Q: The target is a putative acyl-CoA thioesterase from Pseudomonadota: MIDPPSSGQLDGPMHRFAVRVYFEDTDAGGIVYNASYLRFAERARTEMLRLCGFDHQQMIGDRGIALAVRHLEVDFRRAAKLDDSLKVETHVTHVGGASMKLDQLIGRGDEEICHLLVTLVCITLDNGHATRIPADVREAFKIYLDKE

The starting design is a 79-residue minibinder: GLEMERGKNSLKIEVDDREEFEKILNILVEQAQYRVPRFTIYLDDGDDEFVIEIRLKKTEDFGEEDMSEFLDELIEEIR

Here is the predicted structure of the unmutated complex.
Amino acid sequence: MIDPPSSGQLDGPMHRFAVRVYFEDTDAGGIVYNASYLRFAERARTEMLRLCGFDHQQMIGDRGIALAVRHLEVDFRRAAKLDDSLKVETHVTHVGGASMKLDQLIGRGDEEICHLLVTLVCITLDNGHATRIPADVREAFKIYLDKE
Amino acid sequence: GLEMERGKNSLKIEVDDREEFEKILNILVEQAQYRVPRFTIYLDDGDDEFVIEIRLKKTEDFGEEDMSEFLDELIEEIR
């Protein structure tokens, strides 16, 4: 039996998720595509949900909803390269009725690689309209909320 | 429609069509990949309006003339 993939670690409200850069993430010269950072950040958010006891398949299949990105700011600060060990550090800055705001920083050691500010909105899959985040999901996600 | 607003170091684009929004976003990300050392992208995916803004940052190797040339070329590519 192989161990399941890691869902990252929690340090206070901070979620930390490790990422290794592979060929598929890079151009021919081994430089990470800008779009790959968005994928690394998305994987981290997926695992934050999993640590709370939920996953996208349950949300989609059992509840008919999904968390969609409504607003995104991305600051590309420094390039990462093939074989780099990166970490995605994420905390929640705001939890609303239908939305959540996340601050995600992708780093390599002490170097800041890419910084993302993300607004997620809960939508119904039938029509794509905003709907309230289920109470159990909303309450569980508060473990990531920075209360400062 | 498509509306563009150029600043000294930025380009803000507003569209009302999702297909055009995604096309423009791909152009911005692809064009900046190797030509712009540091930049920020702002996206707002609203109900009736899509906003994309790219903001360039000056570096030792990427100055005001480089920013101007990049933004001019980007505008031409979008048109």

Where do they meet?

A: The binder's third strand pairs with the target strand running from Val69 to Phe76, joined by backbone hydrogen bonds. Beside it, the binder's first helix rests against target Asp27, Tyr33 and Asn34. All structures here are computed, and every effect on binding is a prediction rather than a measurement.

Q: Each round is judged against the parent sequence, meaning the best design so far. Is the binder swap Tyr42Ile an upgrade or a downgrade?

A: A large predicted upgrade, and it enters the parent sequence. Position 42 sits in the pairing strand, where tyrosine and isoleucine both lie against target Glu73, so the contacts alone don't explain the gain. Isoleucine is compact, nonpolar and branched near the backbone, which may steady the strand and fit the aliphatic part of Glu73 better.

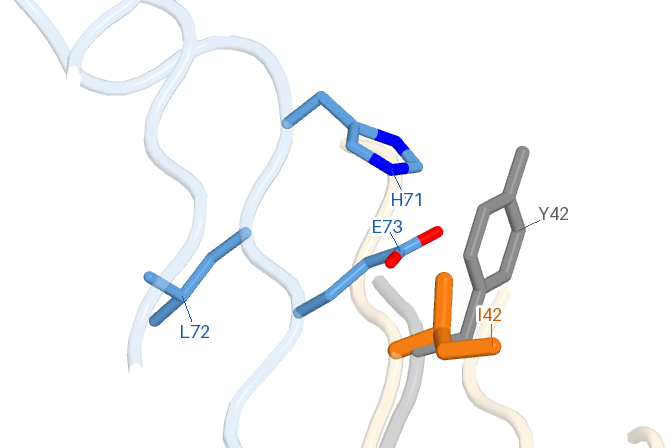
Tyr42Ile is shown with the old side chain in gray, the new one in orange, and target His71, Leu72 and Glu73 in blue. In every panel, a dashed line is a polar contact in that particular model; some don't hold up in repeat predictions, and the text doesn't count them.

Q: Does the Thr40Trp variant outperform the parent sequence?

A: No, it is predicted to underperform badly. Threonine, also in the pairing strand, touches target Val74 and Asp75. Tryptophan adds a hydrogen bond to Asp75 but gives up Val74. The new bond probably cannot repay the cost of fitting a bulky ring where a small, strand-favoring residue sits.

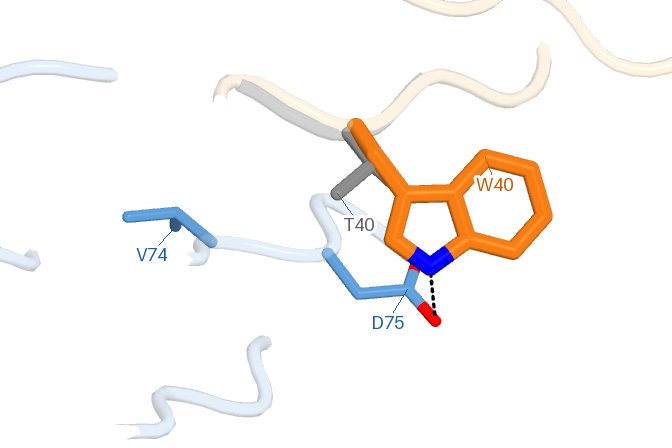
Thr40Trp is shown beside target Val74 and Asp75.

Q: Is binding gained or reduced with Tyr34Val?

A: Reduced, by prediction. From the first helix, binder Tyr34 leans on target Asp27 and hydrogen-bonds to it. Valine keeps no steady contact with the target, presumably because it has neither the reach nor a hydroxyl to offer the carboxylate.

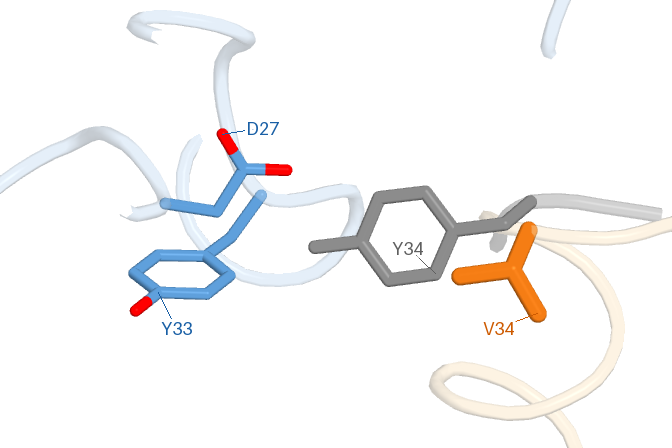
Tyr34Val appears with target Asp27 and Tyr33.

Q: Would you call Gln33Phe/Ile41Leu a stronger or weaker binder?

A: Much weaker, as modelled. Binder Gln33, in the helix, lies against target Tyr33 and hydrogen-bonds to the backbone of Val32 and Asn34, as well as to the Asn34 side chain. Phenylalanine instead touches target Asn34, Leu38 and Phe76, bonding to Asn34 only through its own backbone. In the strand, Leu41 keeps the pairing with target Val74 but loses isoleucine's contact with Phe76. Binder Tyr34 also lets go of target Asp27. The lost polar contacts are a plausible cause, though this round cannot divide the blame between the swaps.

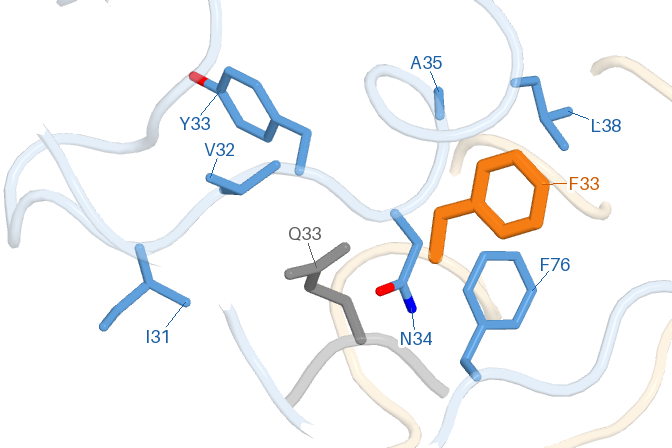
Gln33Phe is shown among target residues including Val32, Tyr33, Asn34, Leu38 and Phe76.

Q: Is Gln33Met, on its own, an upgrade or a downgrade?

A: A steep predicted downgrade. Methionine is about as long as glutamine and still meets target Tyr33 and Asn34, but the hydrogen bonds vanish. Binder Arg38 also stops resting on target Arg77. Filling the space seems insufficient where the target's backbone offers polar groups to an amide.

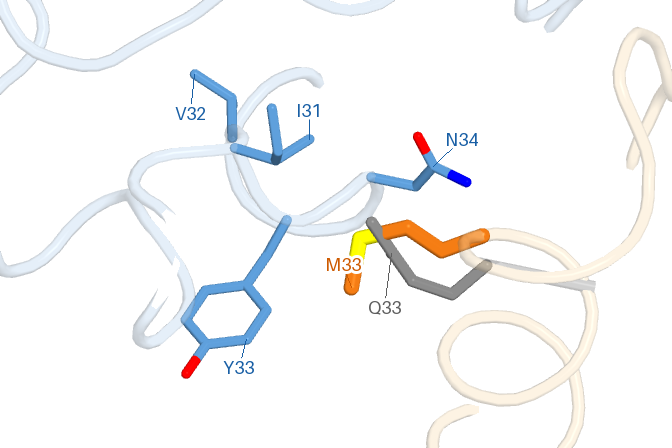
Gln33Met appears with target Ile31, Val32, Tyr33 and Asn34.

Q: Does Asp45Glu outperform the parent sequence?

A: No, they are predicted to perform alike, so aspartate stays. At this end of the binder strand, either residue pairs with target Arg70 through the backbone. Glutamate adds further backbone bonding to Arg70, and binder Val29 touches target Asn34, with no evident benefit. Lengthening the side chain while keeping its charge appears to matter little.

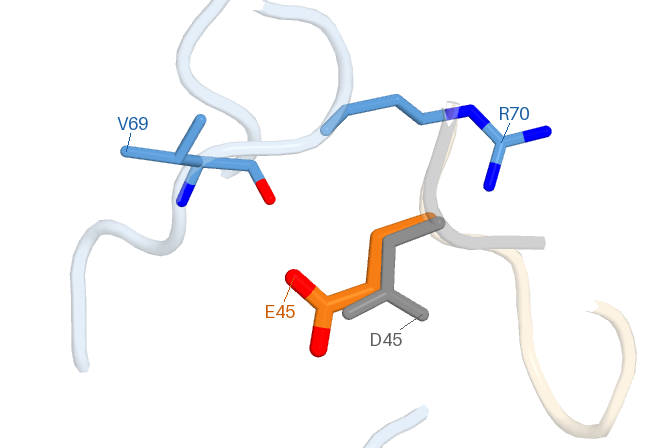
Asp45Glu is shown next to target Val69 and Arg70.

Q: Is binding gained or reduced with Ile42Asn/Leu43Phe?

A: Greatly reduced, in the prediction. Asn42 still touches target Glu73. Phe43 keeps leucine's backbone bonds to target His71 and Leu72, still lies against Leu72, and reaches Val69 too. Elsewhere, binder Val29 meets target Asn34 and Ala35, while binder Ile41 loses target Phe76. Either swap could be responsible, and added contacts evidently don't guarantee a better design.

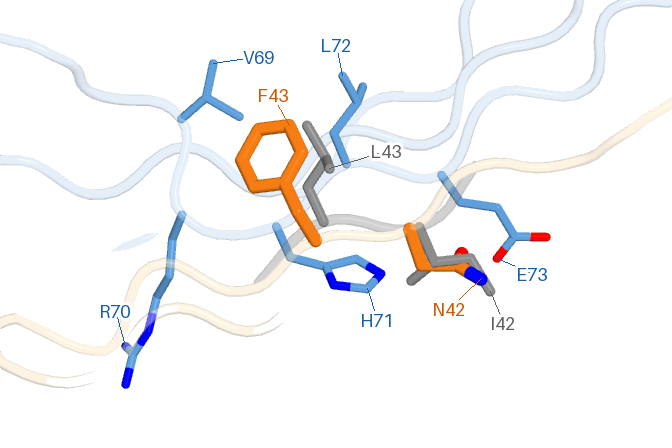
Ile42Asn/Leu43Phe is shown along target Val69 to Glu73.

Q: With Ile42Asn alone, is the binder stronger or weaker?

A: Much weaker, by prediction, so this swap does damage without help from Phe43. Asparagine remains against target Glu73, while binder Gln33 loses its bond to the target Asn34 side chain and binder Val29 gains contact there. Asparagine is polar and a poor strand former, which supports the idea that isoleucine helps through its shape and backbone preference.

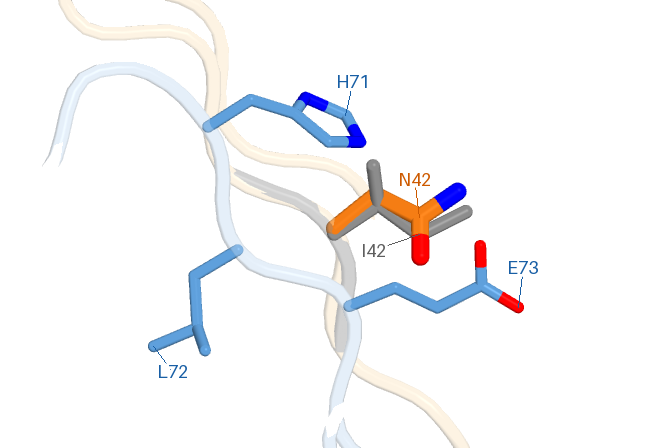
Ile42Asn appears with target His71, Leu72 and Glu73.

Q: Is Arg38Ala an upgrade or a downgrade?

A: Neither; it is a predicted sideways move, and arginine stays. At the start of the pairing strand, Arg38 forms a salt bridge with target Asp75 but also lies against the like-charged target Arg77. Alanine only grazes target Phe76, so an attraction and a repulsion may be leaving together. A new hydrogen bond from binder Thr40 to target Asp75 could also compensate.

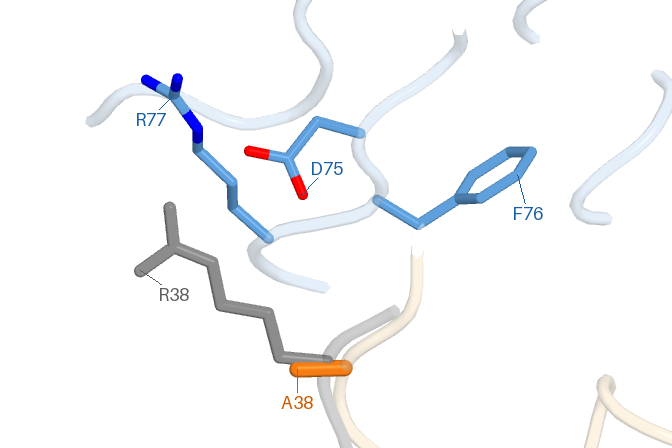
Arg38Ala is shown beside target Asp75, Phe76 and Arg77.

Q: Does Gln33Asn outperform the parent sequence?

A: No, it underperforms by a wide computed margin. Asparagine keeps an amide and a hydrogen bond to target Asn34, but loses the bonds to the target backbone and the contact with Tyr33. It is one methylene shorter than glutamine. Taken with methionine, this suggests the position needs both the amide and the length to deliver it.

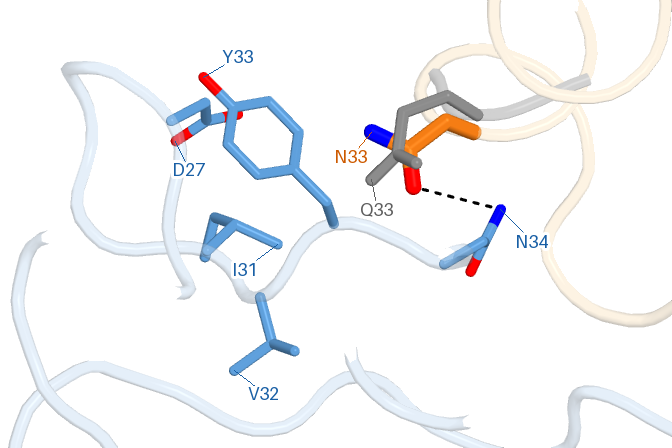
Gln33Asn appears with target Asp27 and Ile31 to Asn34.

Q: Is binding gained or reduced with Phe39Tyr?

A: Neither; predicted binding is about unchanged, and phenylalanine stays. Both strand residues lie against target Phe76 and pair with its backbone. Tyrosine replaces packing against target Asn34 with a hydrogen bond, while binder Gln33 loses its bond to that side chain. This looks like an even trade, with the ring doing the same job.

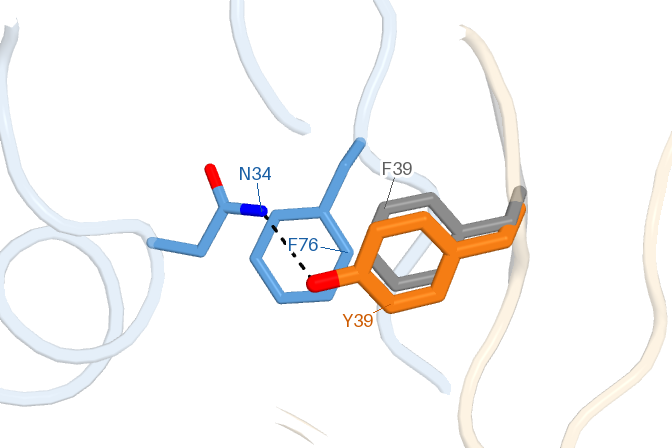
Phe39Tyr is shown with target Asn34 and Phe76.

Q: Would Phe39Gly/Asp45Pro make a stronger or weaker binder?

A: A far weaker one is predicted. The binder can no longer be placed reliably on the target, so its new contacts are unknown. In the parent sequence, these positions pair with target Phe76 and Arg70 at opposite ends of the strand. Glycine removes a ring and loosens the backbone, while proline lacks the amide hydrogen used in strand pairing. Either could undo the arrangement.

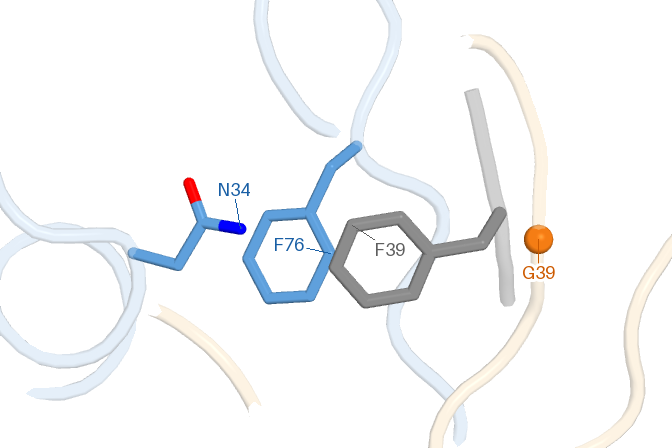
Phe39Gly appears beside target Asn34 and Phe76.

Q: Is Ile42Trp an upgrade or a downgrade?

A: A large downgrade, as computed. Tryptophan keeps the contact with target Glu73 and even hydrogen-bonds to it. Binder Gln33 loses its bond to the target Asn34 side chain, but that also happens harmlessly with Phe39Tyr. Since tyrosine, asparagine and tryptophan all trail isoleucine, a compact, branched, nonpolar residue seems to suit this spot.

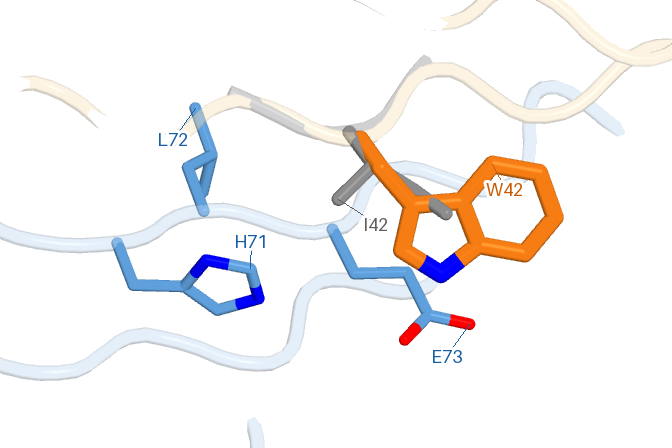
Ile42Trp is shown with target His71, Leu72 and Glu73.

Q: Does Pro37Phe outperform the parent sequence?

A: No, it is predicted to fall far short. Pro37 sits in the loop just before the pairing strand and only brushes target Phe76 and Arg77. With phenylalanine, no dependable bound arrangement emerges. Proline's rigidity may set up the strand, or the larger ring may simply not fit.

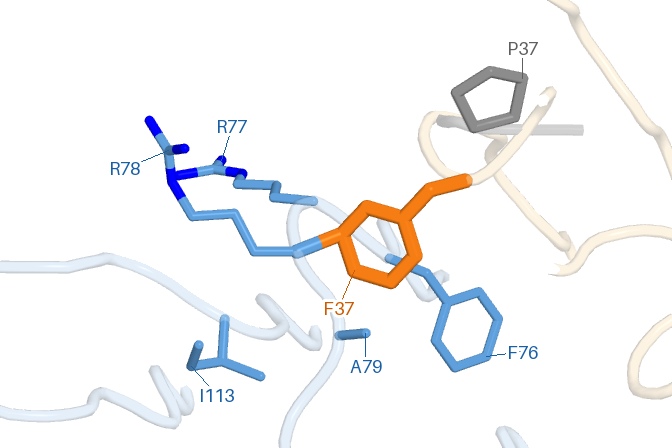
Pro37Phe appears with target Phe76 to Ala79 and Ile113.

Q: Is binding gained or reduced with Leu43His/Asp45Tyr?

A: Sharply reduced, in the prediction. His43 still touches and pairs with target Leu72 but loses the backbone bond to His71, while Tyr45 keeps the pairing with target Arg70. A polar ring may be a poor neighbor for the nonpolar Leu72, though the effects of the swaps can't be separated.

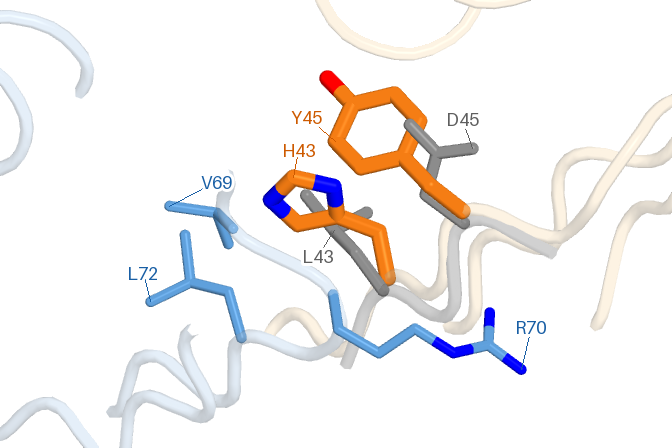
Leu43His/Asp45Tyr is shown beside target Val69, Arg70 and Leu72.

Q: Would you call Asp45Ile/Asp47Leu a stronger or weaker binder?

A: Stronger, by prediction, and both swaps join the parent sequence. Ile45 keeps the backbone pairing with target Arg70 and adds packing against Val69. In the following binder loop, Asp47 has no steady partner, whereas leucine settles against target Gly128 and His129. Binder Val29 also touches target Asn34. Replacing carboxylates with nonpolar groups plausibly extends the buried surface, but neither swap can take the credit alone.

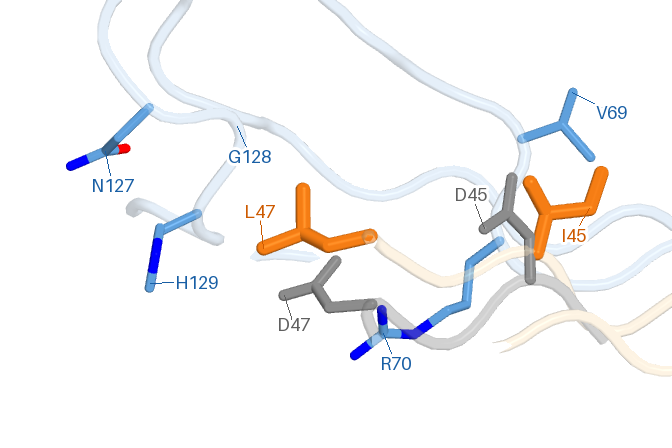
Asp45Ile/Asp47Leu appears with target Val69, Arg70 and Asn127 to His129.

Q: Is Val29Leu an upgrade or a downgrade?

A: A predicted upgrade, and it is carried forward. From the helix, valine touches only target Asn34. Leucine also reaches Ala35 and Phe76, and its backbone hydrogen-bonds to Asn34. Binder Gln33 gains a bond to target Asp27 as well. The longer side chain probably fills space between the target's helix and strand.

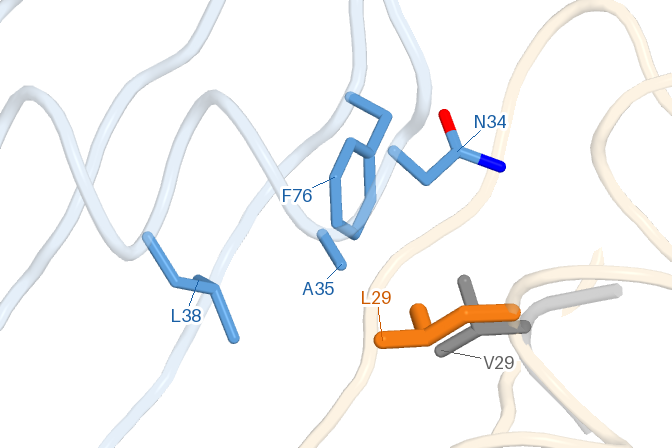
Val29Leu is shown among target Asn34, Ala35, Leu38 and Phe76.

Q: Does Ile41Leu outperform this parent sequence?

A: No, their predicted binding is alike, so isoleucine stays. Leucine keeps the backbone pairing with target Val74 and the contact with Phe76, but no longer nestles against Val74. Binder Leu29 loses target Phe76, while binder Tyr34 gains a bond to the backbone of target Gly29. This tolerance points to Gln33Phe as the likelier problem in Gln33Phe/Ile41Leu, although the parent sequence differs.

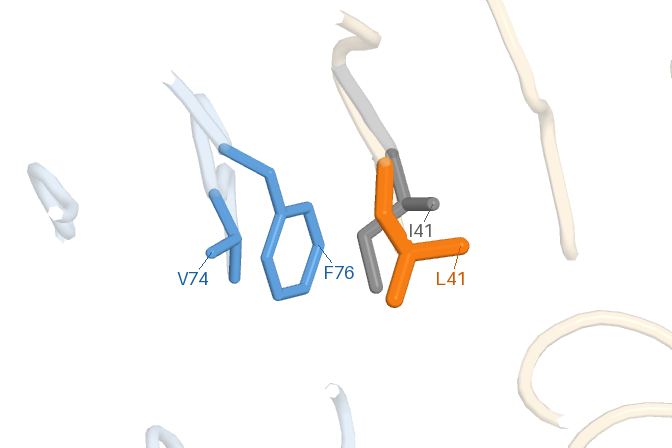
Ile41Leu appears beside target Val74 and Phe76.

Q: Is binding gained or reduced with Thr40Gln/Ile41Val?

A: Neither; it is expected to stay about the same, and the swaps are not kept. Thr40 only skims target Val74 and Asp75 in this parent sequence, and glutamine is similarly light on those and Glu73. Val41 keeps the pairing with target Val74 and the contact with Phe76, while losing the packing against Val74. Flexible glutamine may be accommodated where tryptophan is not.

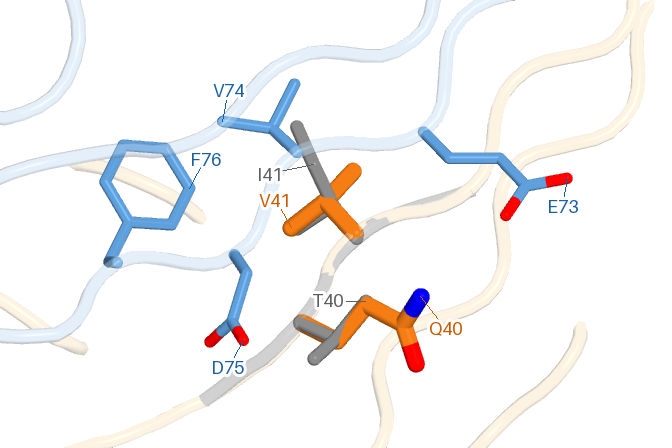
Thr40Gln/Ile41Val is shown along target Glu73 to Phe76.

Q: Which design comes out best overall?

A: Val29Leu/Tyr42Ile/Asp45Ile/Asp47Leu, which has a confidently modelled interface and is predicted to bind far better than the start. Its sequence is: GLEMERGKNSLKIEVDDREEFEKILNILLEQAQYRVPRFTIILDIGLDEFVIEIRLKKTEDFGEEDMSEFLDELIEEIR

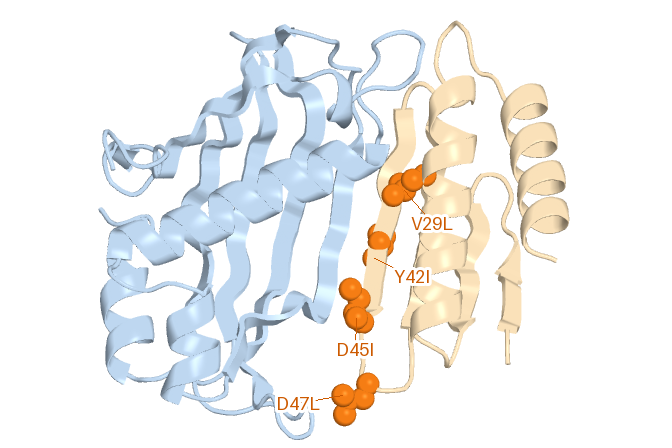
The whole final complex shows the target in pale blue and the binder in pale orange, with side chains that differ from the start as orange spheres.

Q: What does this target want from a binder?

A: The predictions favor a strand that pairs with target Arg70, Leu72, Val74 and Phe76 through binder positions 45, 43, 41 and 39. Along it, they favor phenylalanine or tyrosine at 39, an aliphatic residue at 41, isoleucine at 42 and leucine at 43. Nonpolar residues at 45 and 47, taken together, extend the interface to target Val69, Gly128 and His129. The salt bridge from binder Arg38 appears dispensable.

On the binder helix, they favor leucine at 29 to reach target Ala35 and Phe76, glutamine at 33 to bond with the target backbone at Val32 and Asn34, and tyrosine at 34 against target Asp27.

In the binder, they disfavor shortening Gln33 or making it nonpolar, trimming Tyr34 to valine, tryptophan at 40, and large rings or asparagine at 42. They also disfavor swaps likely to disturb the strand or its approach, such as Pro37Phe, or glycine at 39 combined with proline at 45.